A binder for this site has to solve two problems at once. The surface is largely greasy, built from helices and a loop, which rewards close, water-excluding packing. It is also studded with lysines and exposed backbone groups, which are costly to bury without a partner. The target is the tyrosine recombinase XerD from Clostridium, possibly a single domain of it; XerD enzymes help separate linked chromosome copies before cell division. The binder is a nanobody. All structures and binding effects described here are computed, not measured.

Target sequence: MQSNKTCPLVEQYLDYLLIIKNRSENTILEYRTDLLMFFSYIIKLRNINIVDINFEQVNLEFIKSITLQDMYSFISYCQKSLNASAGTRARKIVSIRQFWKYLKTKAHVIENNIAEELETPKLPKRIPKYLNLEESVRLLLE

Starting nanobody: QVQLVESGGGLVQAGGSLRLSCAASGSISDAVSVGWYRQAPGKQRELVAAIYGGSKADYADSVKGRFTLSRDNAKNTVYLQMNSLKPEDTAVYYCNVVGPQQYWGQGTQVTVSS

Computed backbone of the complex, before any changes:
């Protein structure tokens, strides 16, 4: 594979984030990575035999064909196969949700934002340390 | 960024076995697909086996039941166990990793005699 051609719609979105929203280059890289990983996942899922992955195929028609179930399938893959933390999964969900929101509300190229229903997993709360049974028994005997 | 190095190829008699290894120079934790392709002389590169969307591997019909794909994320290594080898399995075998980018190894020759 000599070239991984970019997805024009993704790069337009990332330019919007860089130029209009003044996001950092590190943030742009994270979003690009998340989105390209997601699209690679869907491409391979639909065409396991594909030799040349070319992101030019991620056009508007392809994006409109993506379902909420595809999005949850990707997040489930990240949790189960990659052992991604809840925080990591939340960041990937944000990347997907923000891209679809941009396509609807800024680029106006889609009518329905299916990612609105994509829920972010609850992050682990900081749980106060509780005495376990052994510690509790020990304290009572002291 | 990620370099893939295959090993384990060679010459083997029909009915024999080989185990291919693919060592990645960096983390493959962002991989959505890892697997092996092969290319015989005068033919197009074709999928042999891949893991995607989870731990379940998919295999080309011609190798099902004979080849087993596995990965060891801790070692950043992908394996292909090839049993009951046939002359038609003769090819250059390429490791493939797909994530935000696609990576290929240099290939390792497998030759199955008679």
């Amino acid at each position: 594979m000599q070239s991984n051609k970019t997805c024009p719609l993704v790069e337009q979105y990332l330019d919007y984030l860089l130029i209009i929203k003044n996001r950092s280059e590190n943030t742009i890289l994270e979003y690009r990575t998340d989105l390209l990983m997601f699209f690679s996942y869907i491409i391979k899922l639909r065409n396991i035999n594909i030799v040349d992955i070319n992101f030019e195929q991620v056009n508007l028609e392809f994006i409109k064909s993506i379902t909420l179930q595809d999005m949850y399938s990707f997040i489930s893959y990240c949790q189960k196969s990659l052992n991604a933390s809840a925080g990591t999964r939340a960041r990937k969900i944000v990347s997907i949700r923000q891209f679809w929101k941009y396509l609807k509300t800024k680029a106006h190229v889609i009518e329905n934002n299916i990612a609105e229903e994509l829920e972010t997993p609850k992050l682990p709360k900081r749980i106060p340390k509780y005495l376990n049974l052994e510690e509790s028994v020990r304290l009572l005997l002291e | 960024q990620v370099q893939l190095v295959e090993s384990g190829g060679g010459l083997v008699q029909a009915g024999g076995s080989l185990r291919l290894s693919c060592a990645a120079s960096g983390s493959i934790s962002d991989a959505v697909s890892v697997g092996w392709y092969r290319q015989a002389p005068g033919k197009q590169r074709e999928l042999v086996a891949a893991i995607y969307g989870g731990s379940k591997a998919d295999y080309a019909d011609s190798v099902k039941g004979r080849f087993t794909l596995s990965r060891d994320n801790a070692k950043n290594t992908v394996y292909l166990q090839m049993n009951s080898l046939k002359p038609e399995d003769t090819a250059v075998y390429y490791c493939n990793v797909v994530g935000p980018q696609q990576y290929w190894g240099q290939g390792t020759q497998v030759t199955v005699s008679s």

Numbering runs sequentially along each chain, so nanobody positions may differ from standard antibody schemes. On the target, the helices offer L36, M37, Y41, K44, L45 and Y77, and the loop runs from I48 to I53. In the starting model, binder V32 (CDR1) packs on target M37, S40, Y41 and Y77, while binder Y52 (CDR2) covers K44, L45 and I48. In CDR3, binder P100 rests on T33 and M37, and the Q102 side chain hydrogen-bonds to the backbone of V51. Framework Y37 hydrogen-bonds to K44 and to the backbone of I50.

Each candidate below is compared with the reference, the best design so far. A candidate predicted to be more stable replaces it; any other is set aside.

The first candidate carries the swaps Y52F and S55G in CDR2 and G99I in CDR3. It is predicted to stabilize the complex plainly, and becomes the reference. Binder F52 keeps K44, L45 and I48 and adds Y41; losing the tyrosine hydroxyl probably suits this greasy patch. G55 gives up only a marginal touch on S81, while I99 loses a backbone hydrogen bond to S40. The swaps are not separated.

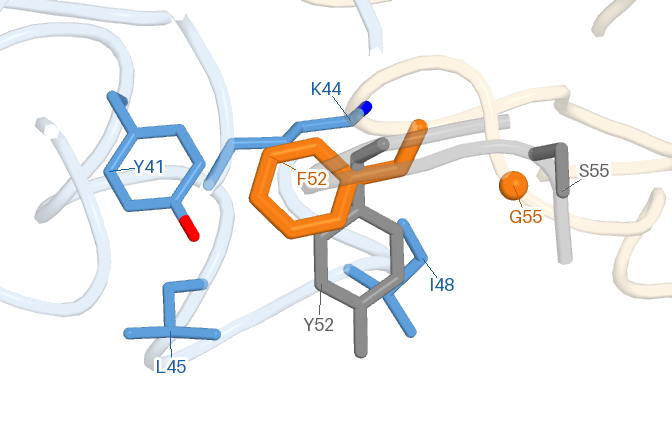
Close-up of Y52F and S55G, with the old side chains gray, the new ones orange and target residues Y41, K44, L45 and I48 blue. In every panel, a dashed line is a polar contact in that particular model; the discussion ignores those that don't recur across predictions.

Next come A31L and V32P in CDR1 with G54S in CDR2. This candidate is predicted to destabilize the complex strongly. In the reference, the A31 backbone hydrogen-bonds to target Y77, and V32 packs on M37, S40 and Y41. The new model has no trustworthy placement, so its contacts cannot be compared. Proline's rigid ring may disturb the CDR1 loop, though the other swaps could contribute.

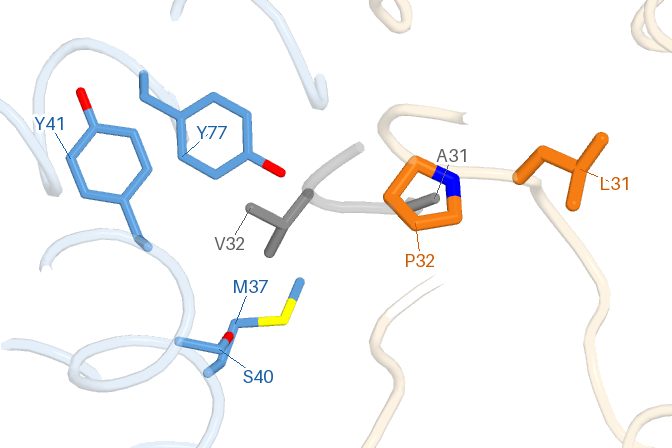
Close-up of V32P and A31L, laid onto the earlier design's pose, near target M37, S40, Y41 and Y77.

Another candidate pairs F52V with D58N, both in CDR2. The pair is predicted to stabilize the complex plainly, and the reference now carries both. Binder V52 still packs on target Y41, K44, L45 and I48, so a smaller greasy side chain appears sufficient here. N58 packs on I48, which D58 only grazed. Neither swap can claim the gain alone.

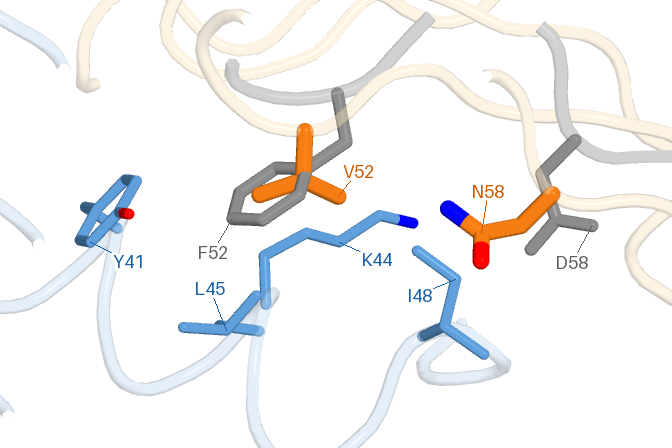
Close-up of F52V and D58N beside target Y41, K44, L45 and I48.

The following candidate joins G54S in CDR2 to Q102N and Y103E in CDR3. The complex is predicted to be plainly destabilized. Binder Q102 had hydrogen-bonded to the backbone of both V51 and I53 and packed on I53; N102 keeps only the V51 bond, probably because its side chain is shorter. S54 also loses the backbone hydrogen bond that G54 made to S81. Position 103 has no steady target contact before or after.

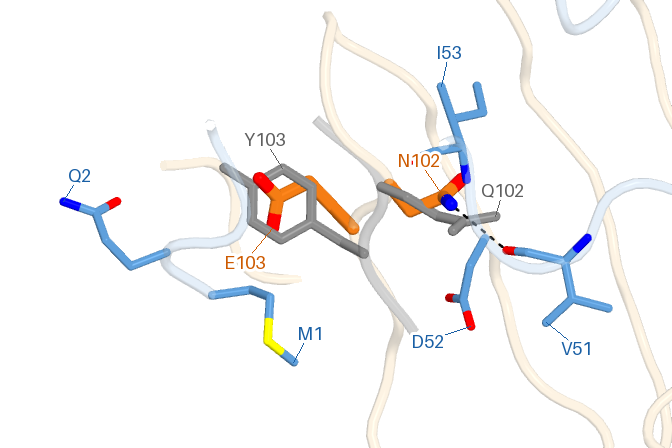
Close-up of Q102N and Y103E near target M1, Q2, V51, D52 and I53.

A50V and G54S, both in CDR2, are then combined with Q102H in CDR3. This combination is predicted to destabilize the complex strongly. Before the swaps, binder A50 packs on target I48, the G54 backbone bonds to S81, and Q102 holds V51 and I53. No reliable pose shows what replaces these contacts. Valine's extra bulk at position 50 may crowd I48, but that remains one possibility among three swaps.

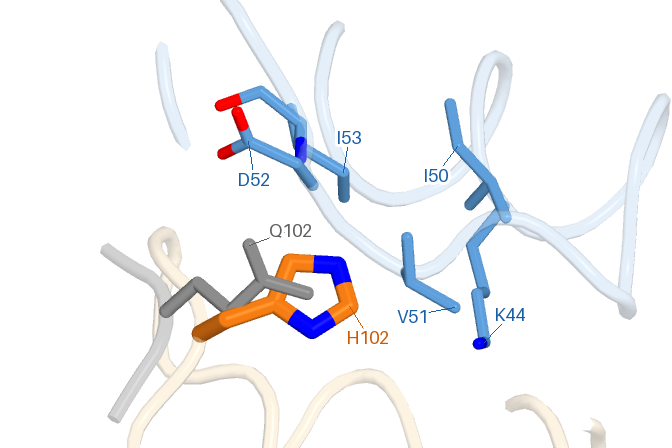
Close-up of Q102H near target K44, I50, V51, D52 and I53.

V32F in CDR1 is tried with Q101Y and Q102R in CDR3. Strong destabilization of the complex is predicted. The reference has binder V32 against M37 and Y41, Q101 against target Q2, and Q102 bonded to the loop backbone. The new arrangement cannot be modelled with confidence. Phenylalanine is much larger than valine and may not fit at position 32, but the swaps are not isolated.

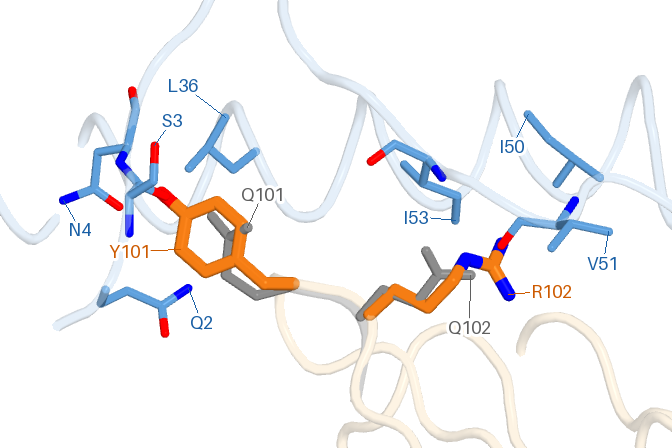
Close-up of Q102R and Q101Y, laid onto the earlier design's pose, near target Q2, S3, N4, L36, I50, V51 and I53.

Another candidate brings S33Q in CDR1 together with Q101T and Q102L in CDR3. It, too, is predicted to destabilize the complex strongly. Binder S33 had packed on target K44 and Q101 on Q2, while Q102 bonded to the backbone of V51 and I53. Leucine's side chain cannot form those hydrogen bonds, a likely cost, although the uncertain pose leaves the shares of the three swaps open.

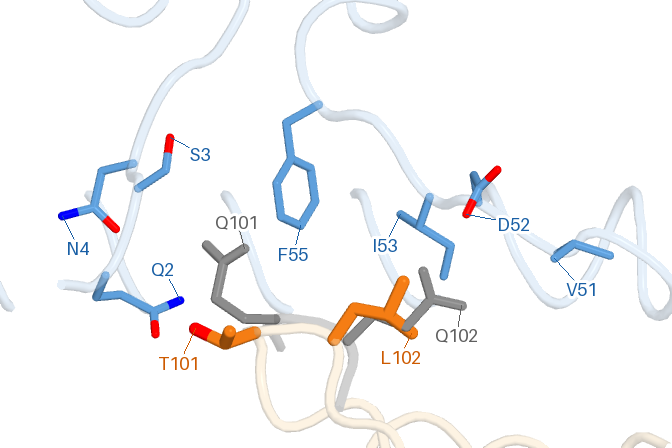
Close-up of Q102L and Q101T, laid onto the earlier design's pose, near target Q2, S3, N4, V51, D52, I53 and F55.

Two neighboring CDR2 swaps follow, V52Q and G53M. Together they are predicted to destabilize the complex strongly. Binder Q52 gains hydrogen bonds to K44 and to the backbone of I48, but no longer packs on Y41 or L45. M53 packs on Y41, K44, L45 and Y77, where G53 made only marginal contact. Putting a polar side chain on a greasy patch may be costly, yet the listed contacts do not account for so large a loss.

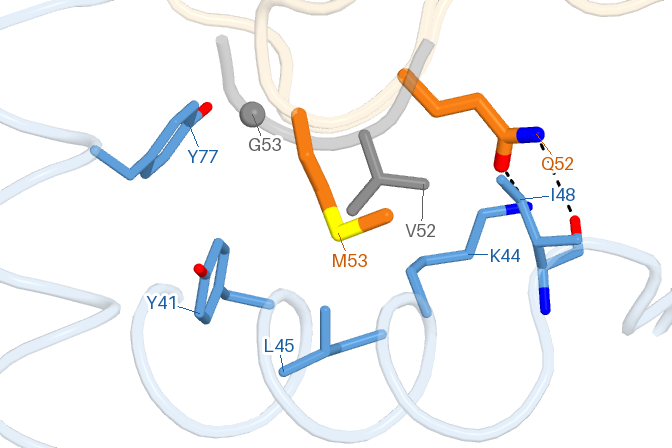
Close-up of V52Q and G53M near target Y41, K44, L45, I48 and Y77.

The next candidate changes three loops, with S29P in CDR1, N58D in CDR2 and I99G in CDR3. It is predicted to stabilize the complex plainly, and becomes the reference. Binder D58 keeps the packing on I48, and the G99 backbone again hydrogen-bonds to S40. P29 has no steady target contact, but neighboring D30 now forms a salt bridge with target K92, an attraction between opposite charges that plausibly helps. The D30 backbone bond to Y77 is lost, and no single swap can be credited.

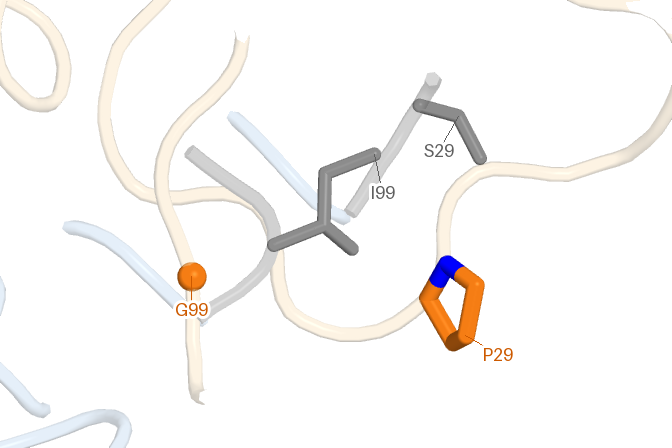
Close-up of I99G and S29P, with no target residue close enough to be drawn.

V52Q returns in CDR2, now with G54I and K56W. The candidate is predicted to destabilize the complex plainly. Binder Q52 hydrogen-bonds to the backbone of Y41 but loses V52's packing on L45, a poor exchange if greasy contact matters most here. I54 reaches S76 and K80, W56 finds no steady target contact, and A50 no longer packs on I48.

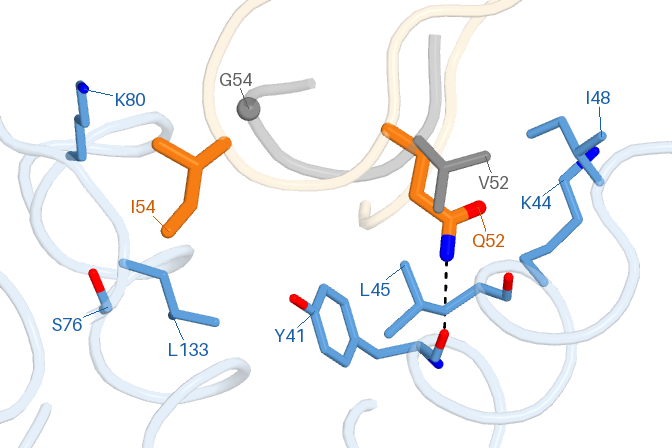
Close-up of V52Q and G54I near target Y41, K44, L45, I48, S76, K80 and L133.

V52K is paired with G54V, again in CDR2. The complex is predicted to be strongly destabilized. Binder K52 bonds to the backbone of L45 and packs on L45 and I48, but V52's packing on K44 is gone; two positive charges so close together probably repel. V54 gains contact with Y77 and K80. Elsewhere, Y37 loses its hold on I50, and Q102 its bond to I53.

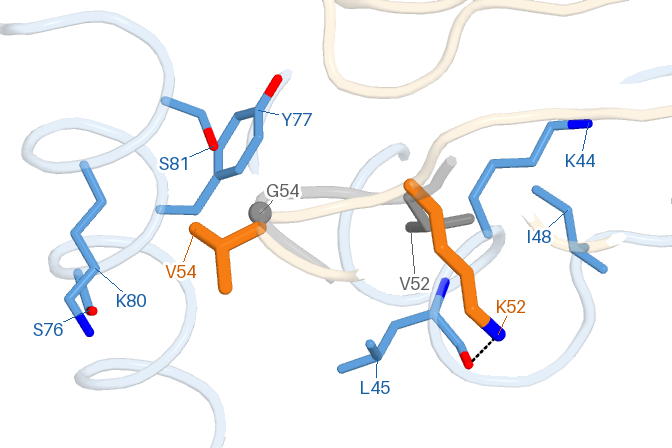
Close-up of V52K and G54V near target K44, L45, I48, S76, Y77, K80 and S81.

Larger side chains enter at three positions with G54L and D58Y in CDR2 and P100I in CDR3. Plain destabilization of the complex is predicted. Binder L54 packs on S76, Y77 and K80, Y58 stays on I48, and I100 keeps T33 but exchanges M37 for L36. Meanwhile V52 loses I48 and Q102 loses its bond to I53. The added bulk may disturb these established contacts.

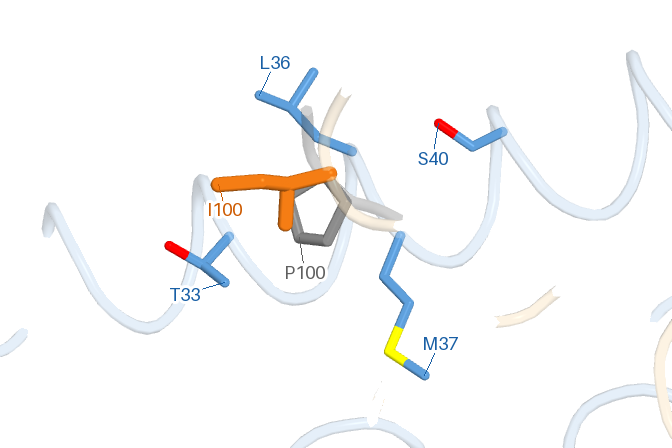
Close-up of P100I near target T33, L36, M37 and S40.

A50S and G54S in CDR2 are joined by P100R in CDR3. This candidate is predicted to destabilize the complex strongly. The binder settles in a different pose: S50 packs on target Q69 instead of I48, and R100 only grazes S76 and Q79 instead of resting on T33 and M37. Arginine's charge and length probably suit the greasy P100 site poorly, but the shift cannot be pinned on one swap.

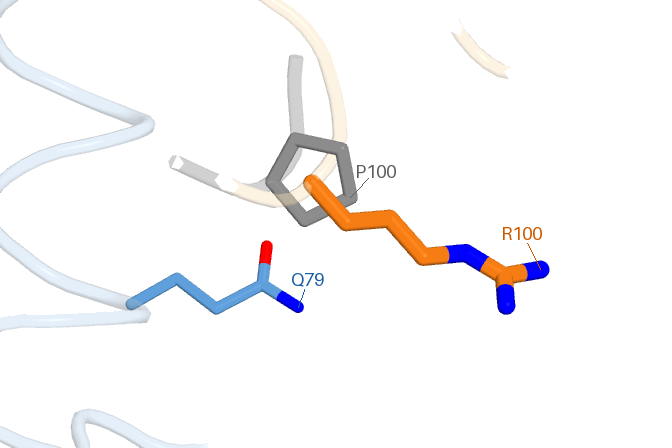
Close-up of P100R near target Q79, with the old binder laid onto the new pose.

V52I and G53E in CDR2 are combined with N96Y in CDR3. The prediction is strong destabilization of the complex. Binder V52 had packed on K44, L45 and I48, while G53 and N96 made only marginal contacts. The new pose is unreliable. Isoleucine is only slightly larger than valine, so the much bulkier E53 and Y96 may matter more, though nothing here isolates them.

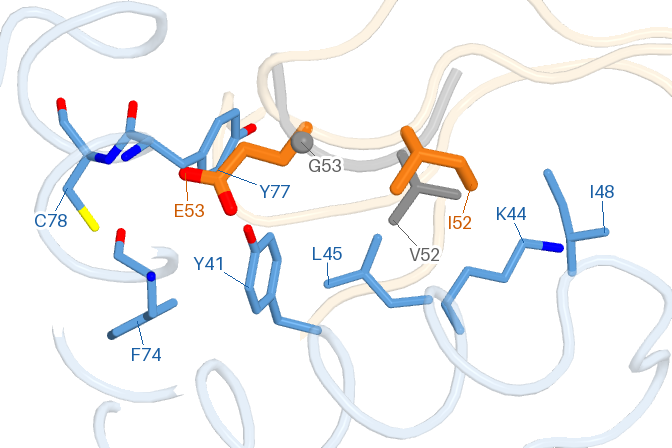
Close-up of V52I and G53E, laid onto the earlier design's pose, near target Y41, K44, L45, I48, F74, Y77 and C78.

Next, A31K in CDR1 is combined with N96L and P100G in CDR3. The complex is predicted to be strongly destabilized. Binder P100 had packed on T33 and M37, and glycine has no side chain with which to replace that contact. The A31 backbone bond to Y77 is also in doubt, since no dependable pose emerges.

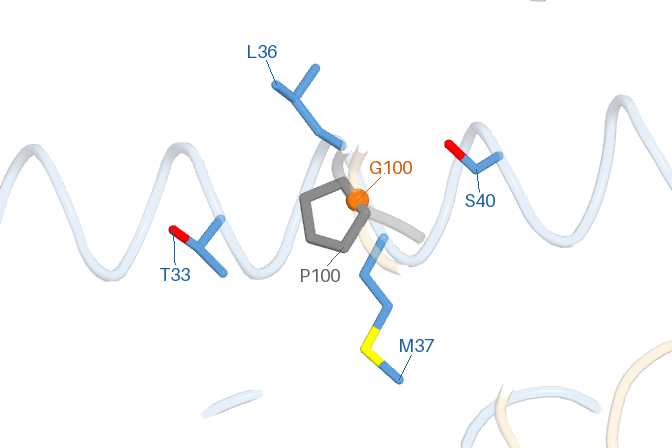
Close-up of P100G, laid onto the earlier design's pose, near target T33, L36, M37 and S40.

V98A and Q102M alter two CDR3 positions. They are predicted to destabilize the complex strongly. Binder V98 and Q102 both pack on target I53, and Q102 also bonds to the backbone of V51 and I53. Methionine cannot supply those hydrogen bonds, and alanine offers less surface; without a reliable pose, the two effects stay entangled.

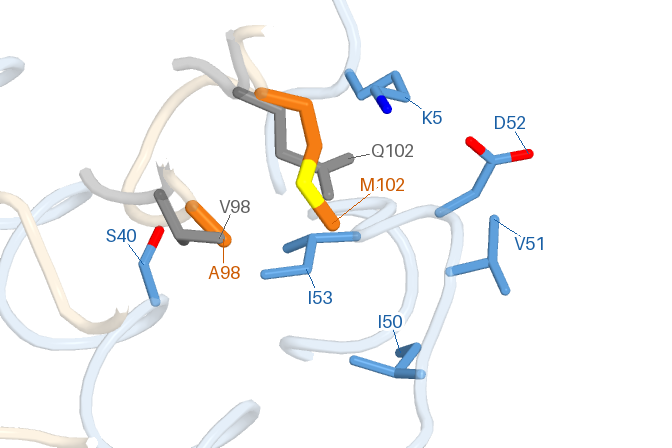
Close-up of Q102M and V98A, laid onto the earlier design's pose, near target K5, S40, I50, V51, D52 and I53.

The reference set by S29P, N58D and I99G therefore remains the best design. Relative to the start it carries S29P, Y52V and S55G, with D58 and G99 restored, and it is predicted to form a far more stable complex.

Final nanobody: QVQLVESGGGLVQAGGSLRLSCAASGSIPDAVSVGWYRQAPGKQRELVAAIVGGGKADYADSVKGRFTLSRDNAKNTVYLQMNSLKPEDTAVYYCNVVGPQQYWGQGTQVTVSS

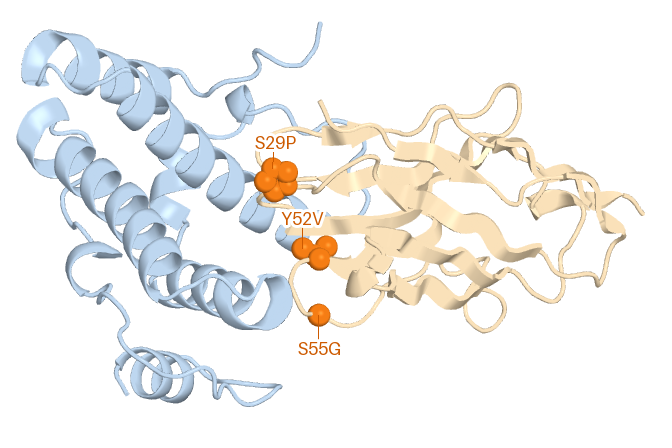
The whole final complex, with the target pale blue, the binder pale orange and the side chains that differ from the start shown as orange spheres.

The predictions favor a binder that covers the greasy helix and loop surface with compact side chains and satisfies the exposed backbone beside it. At position 52, a greasy side chain fits K44, L45 and I48; valine is in the best design, while glutamine and lysine appear only in weaker candidates. Isoleucine remains unresolved, as it was never tried alone. V32 and P100 should keep their packing around M37, and A50 its small contact with I48. Q102 appears to need both its length and its amide, since asparagine, histidine, arginine, leucine and methionine all accompany losses. V98 supports it against I53.

Nearby, D30 can pair with K92, and G99 can offer its backbone to S40, though isoleucine at 99 was tolerated in an earlier improvement. Position 58 accepts aspartate or asparagine. G54 is best left alone: serine, isoleucine, valine and leucine there all coincide with losses, always alongside other swaps. The main things to avoid are polar or positively charged groups at position 52, bulk at the tight glycines 53 and 54, and any change to Q102 that gives up its hold on the loop backbone.